A designed minibinder on the C-terminal helix of a PH domain

The target is a PH domain-containing protein from Euteleostomi, and the sequence used may be one domain of a longer chain. PH domains are small folds, many of which bind phosphoinositide lipids at membranes.

Target sequence: MDRTHSVQLEGYLGRKHDLEAPNKRASNRSWNTLYCVLRNSELTFYKDAKSLALGVPYHGEEPFWLKNALCEVAADYKKKKHVFKLRLSNGSEWLFHGKDEDEMHTWLLGFNTAIIDSQSIKSKAQSLPLPPITTTDVNLTKKDKEKRFSFFPKKK

The site centres on the target's long helix near the end of the fold, where H105, L108, L109, N112, T113 and I116 share a face. Acidic residues E101, D102 and D117 lie towards its ends. The N-terminal stretch around H5 to L9 runs alongside, and a lysine-rich tail follows the domain.

The binder is an 80-residue helical protein. Its helices 1 and 3 supply most of the contacts, and helix 2 sits largely behind them.

Starting binder: MSLEERRRRIINRLLAVIYRKLDELPSEKDKRMIMRMLIIFKRRYAESGDAFFEFFYQQAKILLKVVDLRLKKYEKKQKQ

Computed backbone of the complex, before any changes:
């Protein structure tokens, strides 16, 4: 892996476990402020910077690997501002909260860059994190293209 | 040049811009560069219908938003 081309970010984010699996709510859905480290297309979470220095991940969690993940603004989440969603390849969904628009967009860009980077490094196929349903945008949807960048099915 | 090679070159250009701008104070030159990338990706999508260019268009839009927010913040700070 080429470290000089990997996106690296670290800092505090709010995190909420929304779904454990498709259509299965996580048992603990509270918001926690965690020190998040994005490196080598993996996310590792620590209780705080002290725990990072000791090498002790939050609750002993394995890193999130971002290959085939999806990440977008959580436009349908109304309880907090500056929230974005991450769906991992195993179907779990996580919400993240930044303190302002800059922090939210910076991490969103970082996550999506890391997702692409993981696919470029490990596979020659240029697999994008796109919804599988809408690859045949033949014509008239040109005006609606920006509306169709939501990768998450809407819940009812 | 093959489609795969062309895509790889586009990815590498965007990644290089993104990496530099996540840690740096942006400039008006950086803003103009990202705006040119937006135009290129939009045109390539219109020509090919390839979702690859649509995805990168969206990432460039996010990057432009970050750049705009930081330039406005810097400008406000200079007035104080």
């Amino acid at each position: 892996m080429d470290r000089t081309h990997s996106v690296q970010l670290e800092g505090y984010l709010g995190r909420k476990h929304d779904l454990e699996a498709p259509n299965k709510r996580a048992s603990n859905r509270s918001w926690n402020t965690l020190y998040c480290v994005l490196r080598n297309s993996e996310l590792t979470f620590y209780k705080d910077a002290k725990s990072l220095a000791l090498g002790v991940p939050y609750h002993g969690e394995e890193p999130f690997w971002l290959k085939n993940a999806l990440c977008e603004v959580a436009a349908d989440y109304k309880k907090k501002k500056h929230v974005f969603k991450l769906r991992l390849s195993n179907g779990s969904e996580w919400l993240f909260h930044g303190k302002d628009e800059d922090e939210m967009h910076t991490w969103l860009l970082g996550f999506n860059t890391a997702i692409i980077d993981s696919q470029s490094i490990k596979s020659k196929a240029q697999s994008l994190p796109l919804p599988p349903i809408t690859t045949t945008d033949v014509n008239l949807t040109k005006k609606d293209k920006e509306k169709r960048f939501s990768f998450f099915p809407k819940k009812k | 040049m093959s489609l795969e090679e062309r895509r790889r070159r586009i990815i590498n250009r965007l990644l290089a811009v993104i990496y530099r701008k996540l840690d740096e104070l942006p400039s008006e030159k950086d803003k103009r560069m990202i705006m040119r990338m937006l135009i290129i990706f939009k045109r390539r999508y219109a020509e090919s219908g390839d979702a690859f260019f649509e995805f990168f268009y969206q990432q460039a839009k996010i990057l432009l938003k970050v750049v705009d927010l930081r330039l406005k913040k810097y400008e406000k700070k200079q007035k104080q």

In the starting model, binder residues L15, I18 and Y19 on helix 1 meet T113 and its surroundings, while F55, Q59, I62 and V66 on helix 3 line the target helix. Every structure and every outcome here is computed; nobody has measured binding.

1. The first variant carries Y19Q/V66N, one swap on each main binder helix. It is inferior by the score, so the starting design remains the parent. Y19 had packed against target H5, S6, V7 and T113 and hydrogen-bonded to the backbone of H5 and V7; V66 had packed on H105. In the variant neither new side chain is placed reliably enough to read its contacts. A likely reason is that both swaps put polar amides where larger or greasier side chains had packed.

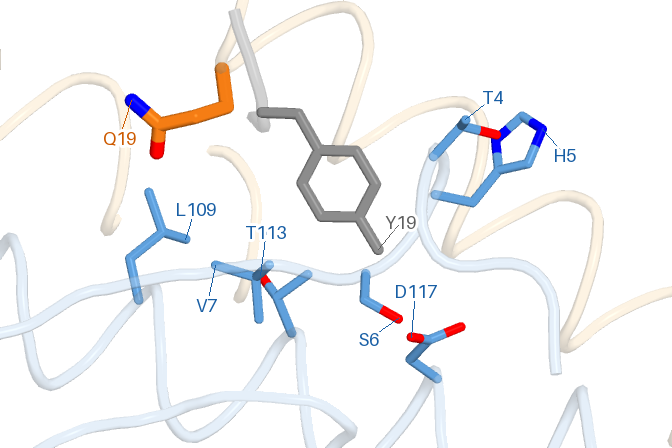
Close-up of Y19Q laid onto the earlier design's pose, with the old side chain gray, the new one orange and target residues including H5, V7 and T113 blue. In every panel, a dashed line is a polar contact in that particular model; the discussion ignores those that don't recur across predictions.

2. The next variant makes a single swap, L15K, on helix 1. It is predicted to boost binding and becomes the parent. L15 had only packed on target T113. K15 keeps that contact, adds H5, hydrogen-bonds to the H5 backbone and forms a salt bridge with D117, as the pose shifts. The gain probably reflects a positive charge placed beside an acidic residue.

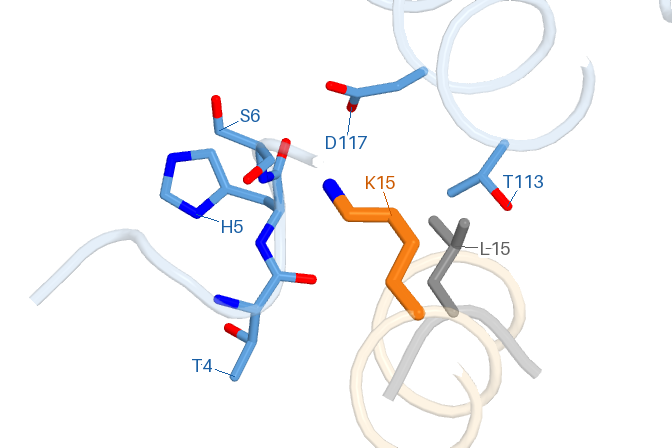
Close-up of L15K near target residues H5, T113 and D117.

3. Q59N shortens an amide side chain in the middle of helix 3. The swap is predicted to be neutral, and the parent is kept. Q59 packs on target N112 and hydrogen-bonds to it; N59 does both and also touches L109. Elsewhere, Y19 loses its packing on S6. Keeping the same amide group may be why so little changes.

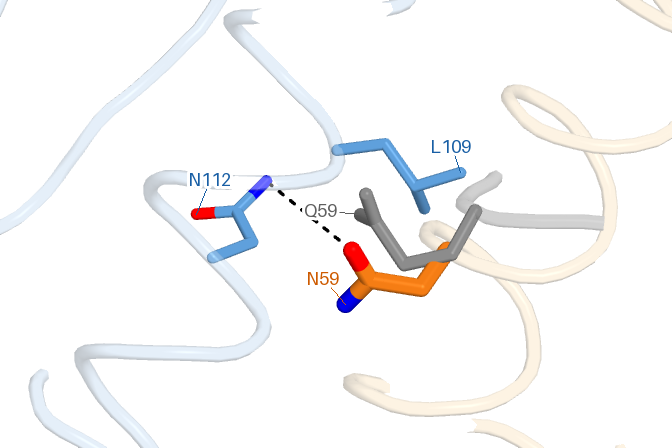
Close-up of Q59N beside target residues L109 and N112.

4. K65R/V66I alters two neighbours on helix 3. The pair outperforms the parent in silico and is carried forward. K65 had packed on target H105, whereas R65 forms a salt bridge with E101. V66 had also packed on H105; I66 keeps that contact and extends to T106 and L109. Added hydrophobic bulk and a new charge pairing both fit the result, but the two swaps were never tested apart.

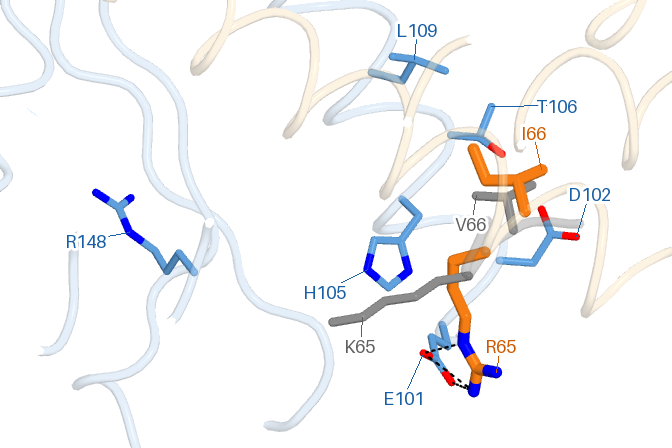
Close-up of K65R and V66I around target residues E101, H105, T106 and L109.

5. I18V/Y19F/F56L combines two swaps on helix 1 with one on helix 3. It is far superior by the score and becomes the new parent. V18 still packs on target L109 but no longer on T113. Y19 had packed on S6 and hydrogen-bonded to its backbone; F19 gives that up and packs on Q8, L38, G110 and T113. F56 had touched I116, while L56 has no lasting contact. As the pose shifts, binder R8 gains a salt bridge and a backbone hydrogen bond to D117, and I11 packs there too. The broader packing of F19 is a plausible contributor, though the trio cannot be separated.

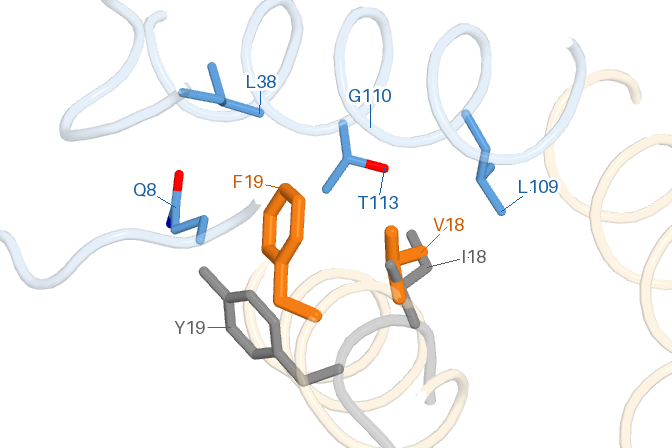
Close-up of I18V and Y19F, the old binder laid onto the new pose, with target residues Q8, L38, L109, G110 and T113.

6. D23N/F55Q changes one residue on helix 1 and one on helix 3. The variant is predicted to diminish binding, and the parent stays. D23 had no lasting contact, and N23 only grazes target Q8 and L9. F55 had packed on N112 and I116; Q55 keeps only I116. Binder Q59 exchanges its hydrogen bond to N112 for one to T113, while K15 loses T113 and F52 loses I116. The pair alone does not say which swap matters.

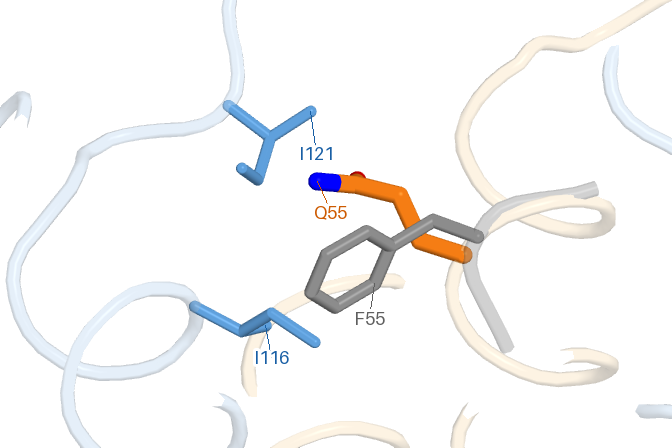
Close-up of F55Q, the old binder laid onto the new pose, with target residues I116 and I121.

7. R13E/I40T touches helix 1 and helix 2, at two positions without steady target contacts in the parent. This variant underperforms in silico and is dropped. E13 now packs on target F151 and F152, and T40 lightly meets S150 and F151. Meanwhile L14 loses T113 and F19 loses L38. New contacts with the tail evidently do not make up the difference in the prediction, and the contacts do not settle why.

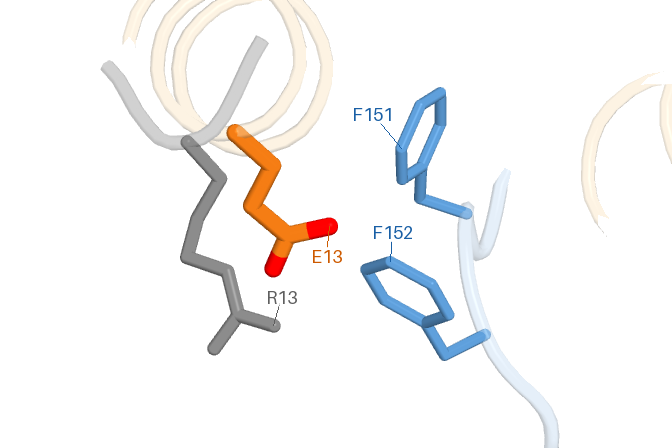
Close-up of R13E near target residues F151 and F152.

8. R8I/R43K replaces one arginine on helix 1 and another on helix 2. The result is far inferior by the score, so the parent is unchanged. R8 had held target D117 through a salt bridge and a hydrogen bond to its backbone; I8 merely brushes S120. Position 43 makes no steady contact before or after. I11 loses D117, L14 loses T113, and F19 leaves Q8 for S6 and V7. Isoleucine has no charge to offer D117, which probably contributes, although the swaps came together.

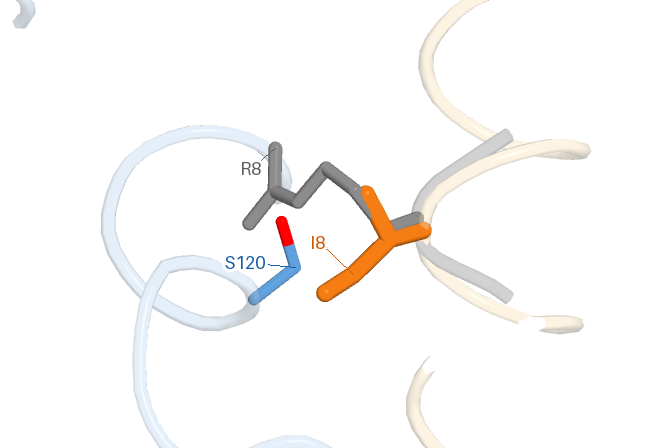
Close-up of R8I, the old binder laid onto the new pose, with target residue S120.

9. L22I/E54Q pairs a subtle change of shape on helix 1 with the loss of a charge on helix 3. It is predicted to be deleterious, and the parent holds. L22 had only glanced against target L109, and I22 packs on T106 instead. Neither E54 nor Q54 has a steady partner. The listed contacts therefore give no explanation for the decline.

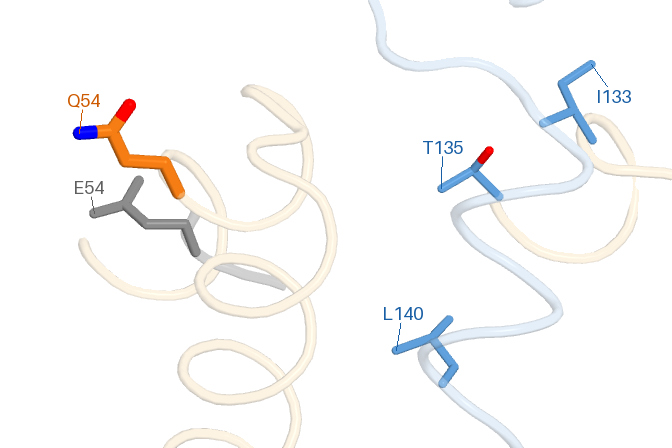
Close-up of E54Q with target residues I133, T135 and L140.

10. F55Q now appears alone on helix 3. By itself it is predicted to diminish binding, and the parent remains. Q55 again keeps I116 and loses N112 on the target. Binder Q59 gives up its hydrogen bond to N112 while packing on L109 and I116, and K15 and F52 lose T113 and I116 respectively. Replacing an aromatic ring with a polar amide beside I116 likely costs hydrophobic packing. This swap is also enough to account for the direction of the earlier D23N/F55Q result.

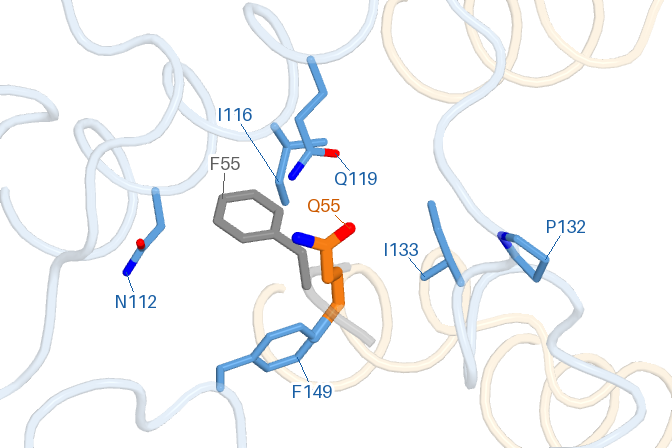
Close-up of F55Q with target residues including N112, I116 and I133.

11. E54Q/F55L changes two adjacent residues on helix 3. The variant is far inferior by the score and is not adopted. Q54 gains packing on target L130 and a hydrogen bond to the backbone of P131. L55 keeps I116 but loses N112. On helix 1, I11 loses D117, L14 loses T113, and F19 trades Q8 for V7. Leucine is still hydrophobic but lacks the phenyl ring, which may matter here; the accompanying E54Q leaves that unproven.

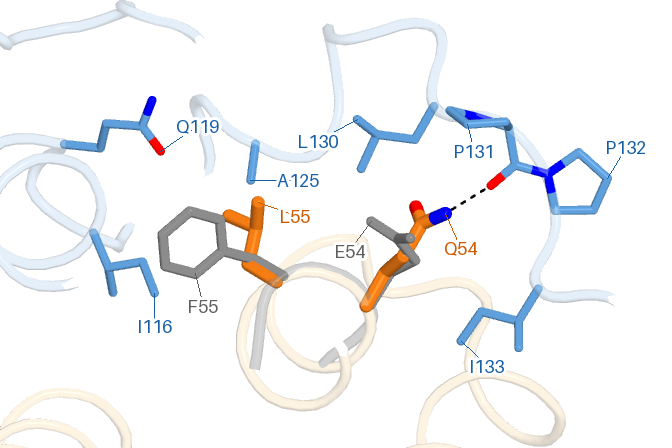
Close-up of E54Q and F55L, the old binder laid onto the new pose, with target residues including I116, L130 and P131.

12. F19L/R70W makes one swap on each main helix. Together they are predicted to be strongly deleterious, leaving the parent in place. F19 had packed on target Q8, L38, G110 and T113; L19 reaches only V7 and T113. R70 had paired with D102 and hydrogen-bonded to T106. W70 keeps a hydrogen bond to D102 and packs on H105, T106 and L109, but the salt bridge is gone. The whole pose differs, so the drop cannot be assigned to either swap.

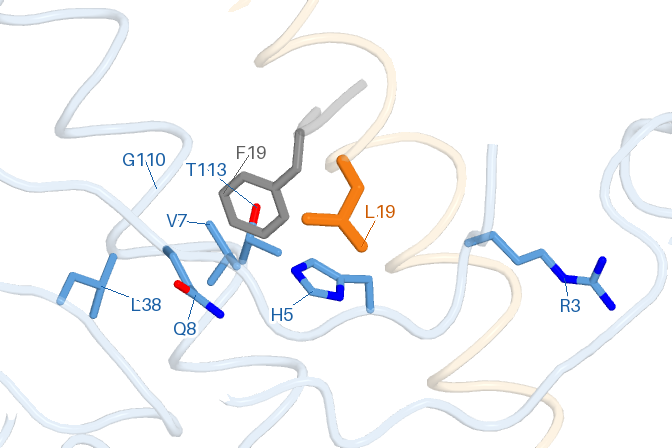
Close-up of F19L with target residues including V7, Q8, L38 and T113.

13. R13E/F52Y joins a charge reversal on helix 1 to an added hydroxyl on helix 3. The variant falls far below the parent in silico and is set aside. E13 finds no steady contact this time, and Y52 still packs on target I116 as F52 did. The visible losses are elsewhere: R8 releases D117 entirely, and so does I11. Those losses fit the poorer prediction, but do not show which swap causes them.

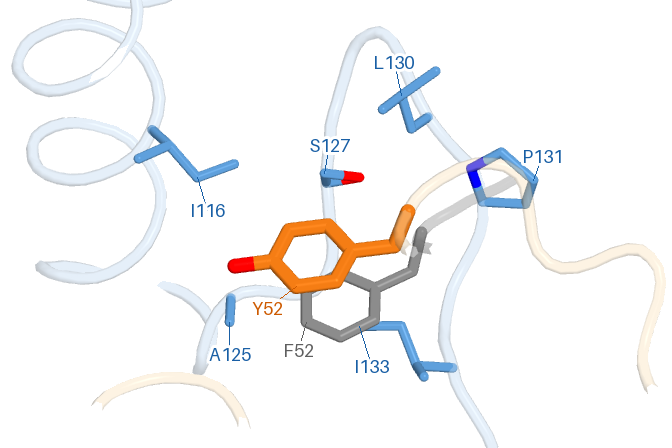
Close-up of F52Y, the old binder laid onto the new pose, with target residues including I116, L130 and I133.

14. K15I/F19Y returns position 15 to a hydrophobic side chain and position 19 to tyrosine. It is predicted to diminish binding greatly, so the parent survives. I15 still packs on target T113 and D117 but cannot form the salt bridge K15 made. Y19 merely skims S6, losing Q8, L38, G110 and T113. L14 also leaves T113, while L22 gains T106. Loss of charge at 15 and of packing at 19 both fit, without being separable.

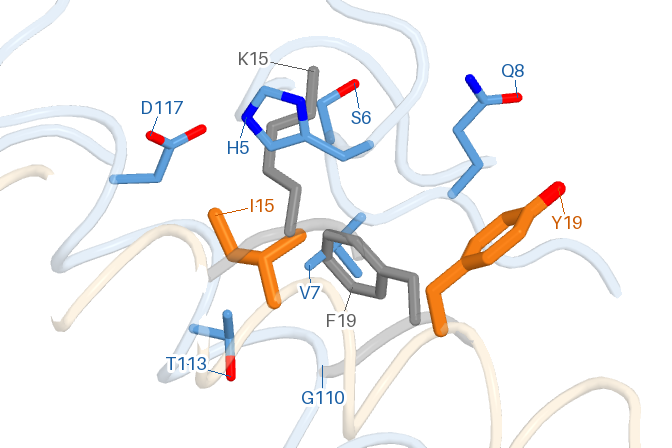
Close-up of K15I and F19Y with target residues including S6, Q8, T113 and D117.

15. E47Y/L63F places aromatic rings on helix 2 and helix 3. The variant is far inferior by the score, and the parent carries on. Position 47 has no steady contact either way. L63 had packed on target L109; F63 reaches L109, N112 and I116. Despite that wider contact, the binder settles in a different pose. The larger ring may not fit the parent arrangement, but this is tentative.

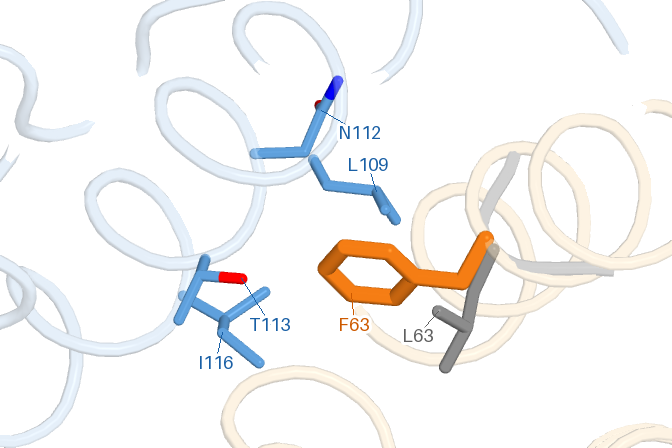
Close-up of L63F, the old binder laid onto the new pose, with target residues L109, N112, T113 and I116.

16. R13I/L14H/K15Y rewrites three consecutive residues of helix 1. It greatly underperforms in silico, and the parent is retained. I13, like R13, lacks a steady contact. L14 had packed on target T113, and H14 hydrogen-bonds to it instead. Y15 packs on T113 and D117 and hydrogen-bonds to D117 and the T113 backbone, but the salt bridge of K15 is lost. R8 loses its hydrogen bond to the D117 backbone, I11 loses D117, and F19 loses Q8. Extra hydrogen bonds seemingly fail to replace the charge pairing and packing.

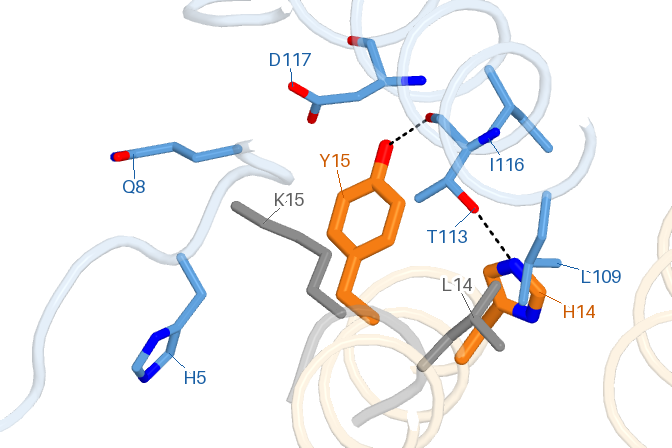
Close-up of L14H and K15Y with target residues including T113, I116 and D117.

17. L14Q/K15N/R65N introduces three amides, two on helix 1 and one on helix 3. The combination is predicted to be strongly deleterious, and the parent stands. Q14 loses the packing on target T113. N15 still touches T113 and hydrogen-bonds to D117, but has no charge for a salt bridge. R65 had paired with E101, whereas N65 turns to H105. F19 also loses Q8 and L38, and I11 loses D117. Giving up two charge pairings is a reasonable partial explanation.

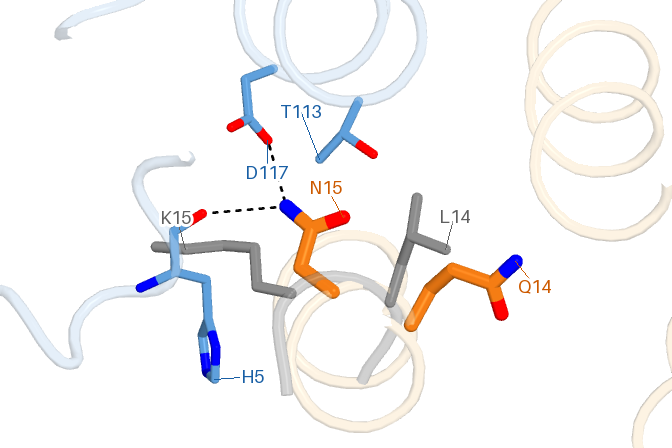
Close-up of L14Q and K15N, the old binder laid onto the new pose, with target residues H5, T113 and D117.

The overall best is therefore the design from the fifth trial, with L15K, K65R, V66I, I18V, Y19F and F56L. It is predicted to be far superior to the starting binder, with a confidently modelled interface.

Final binder: MSLEERRRRIINRLKAVVFRKLDELPSEKDKRMIMRMLIIFKRRYAESGDAFFEFLYQQAKILLRIVDLRLKKYEKKQKQ

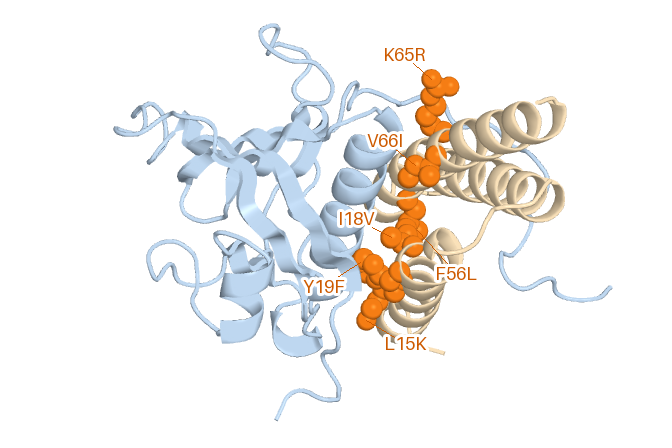
The whole final complex, with the target pale blue, the binder pale orange and the side chains that differ from the start shown as orange spheres.

What this target wants, as far as the predictions go, is a hydrophobic strip with positive charges towards its ends. On helix 1, they favor lysine at 15 near D117: leucine is poorer in a direct test, and isoleucine, tyrosine and asparagine all fall in combinations. Arginine at 8 appears to support the same acidic residue. Phenylalanine at 19 reaches Q8, L38, G110 and T113, and variants with leucine or tyrosine there fare much worse, though always alongside other swaps.

On helix 3, the predictions favor phenylalanine at 55 against N112 and I116. Glutamine is worse there on its own, and leucine is worse in a pair. An amide at 59 suits N112, whether glutamine or asparagine. Isoleucine at 66 packs on H105, T106 and L109, next to arginine at 65 facing E101, while R70 pairs with D102. Support for these last three comes only from combined swaps.

The predictions advise against polar replacements in the hydrophobic strip and against removing the positive charges that face E101, D102 and D117. They also caution against counting contacts: several variants gain some and still score worse, as the larger ring at 63 does in its pair. Changes at positions without steady contacts, such as 13 and 54, also appear in losing combinations, so they should not be assumed harmless.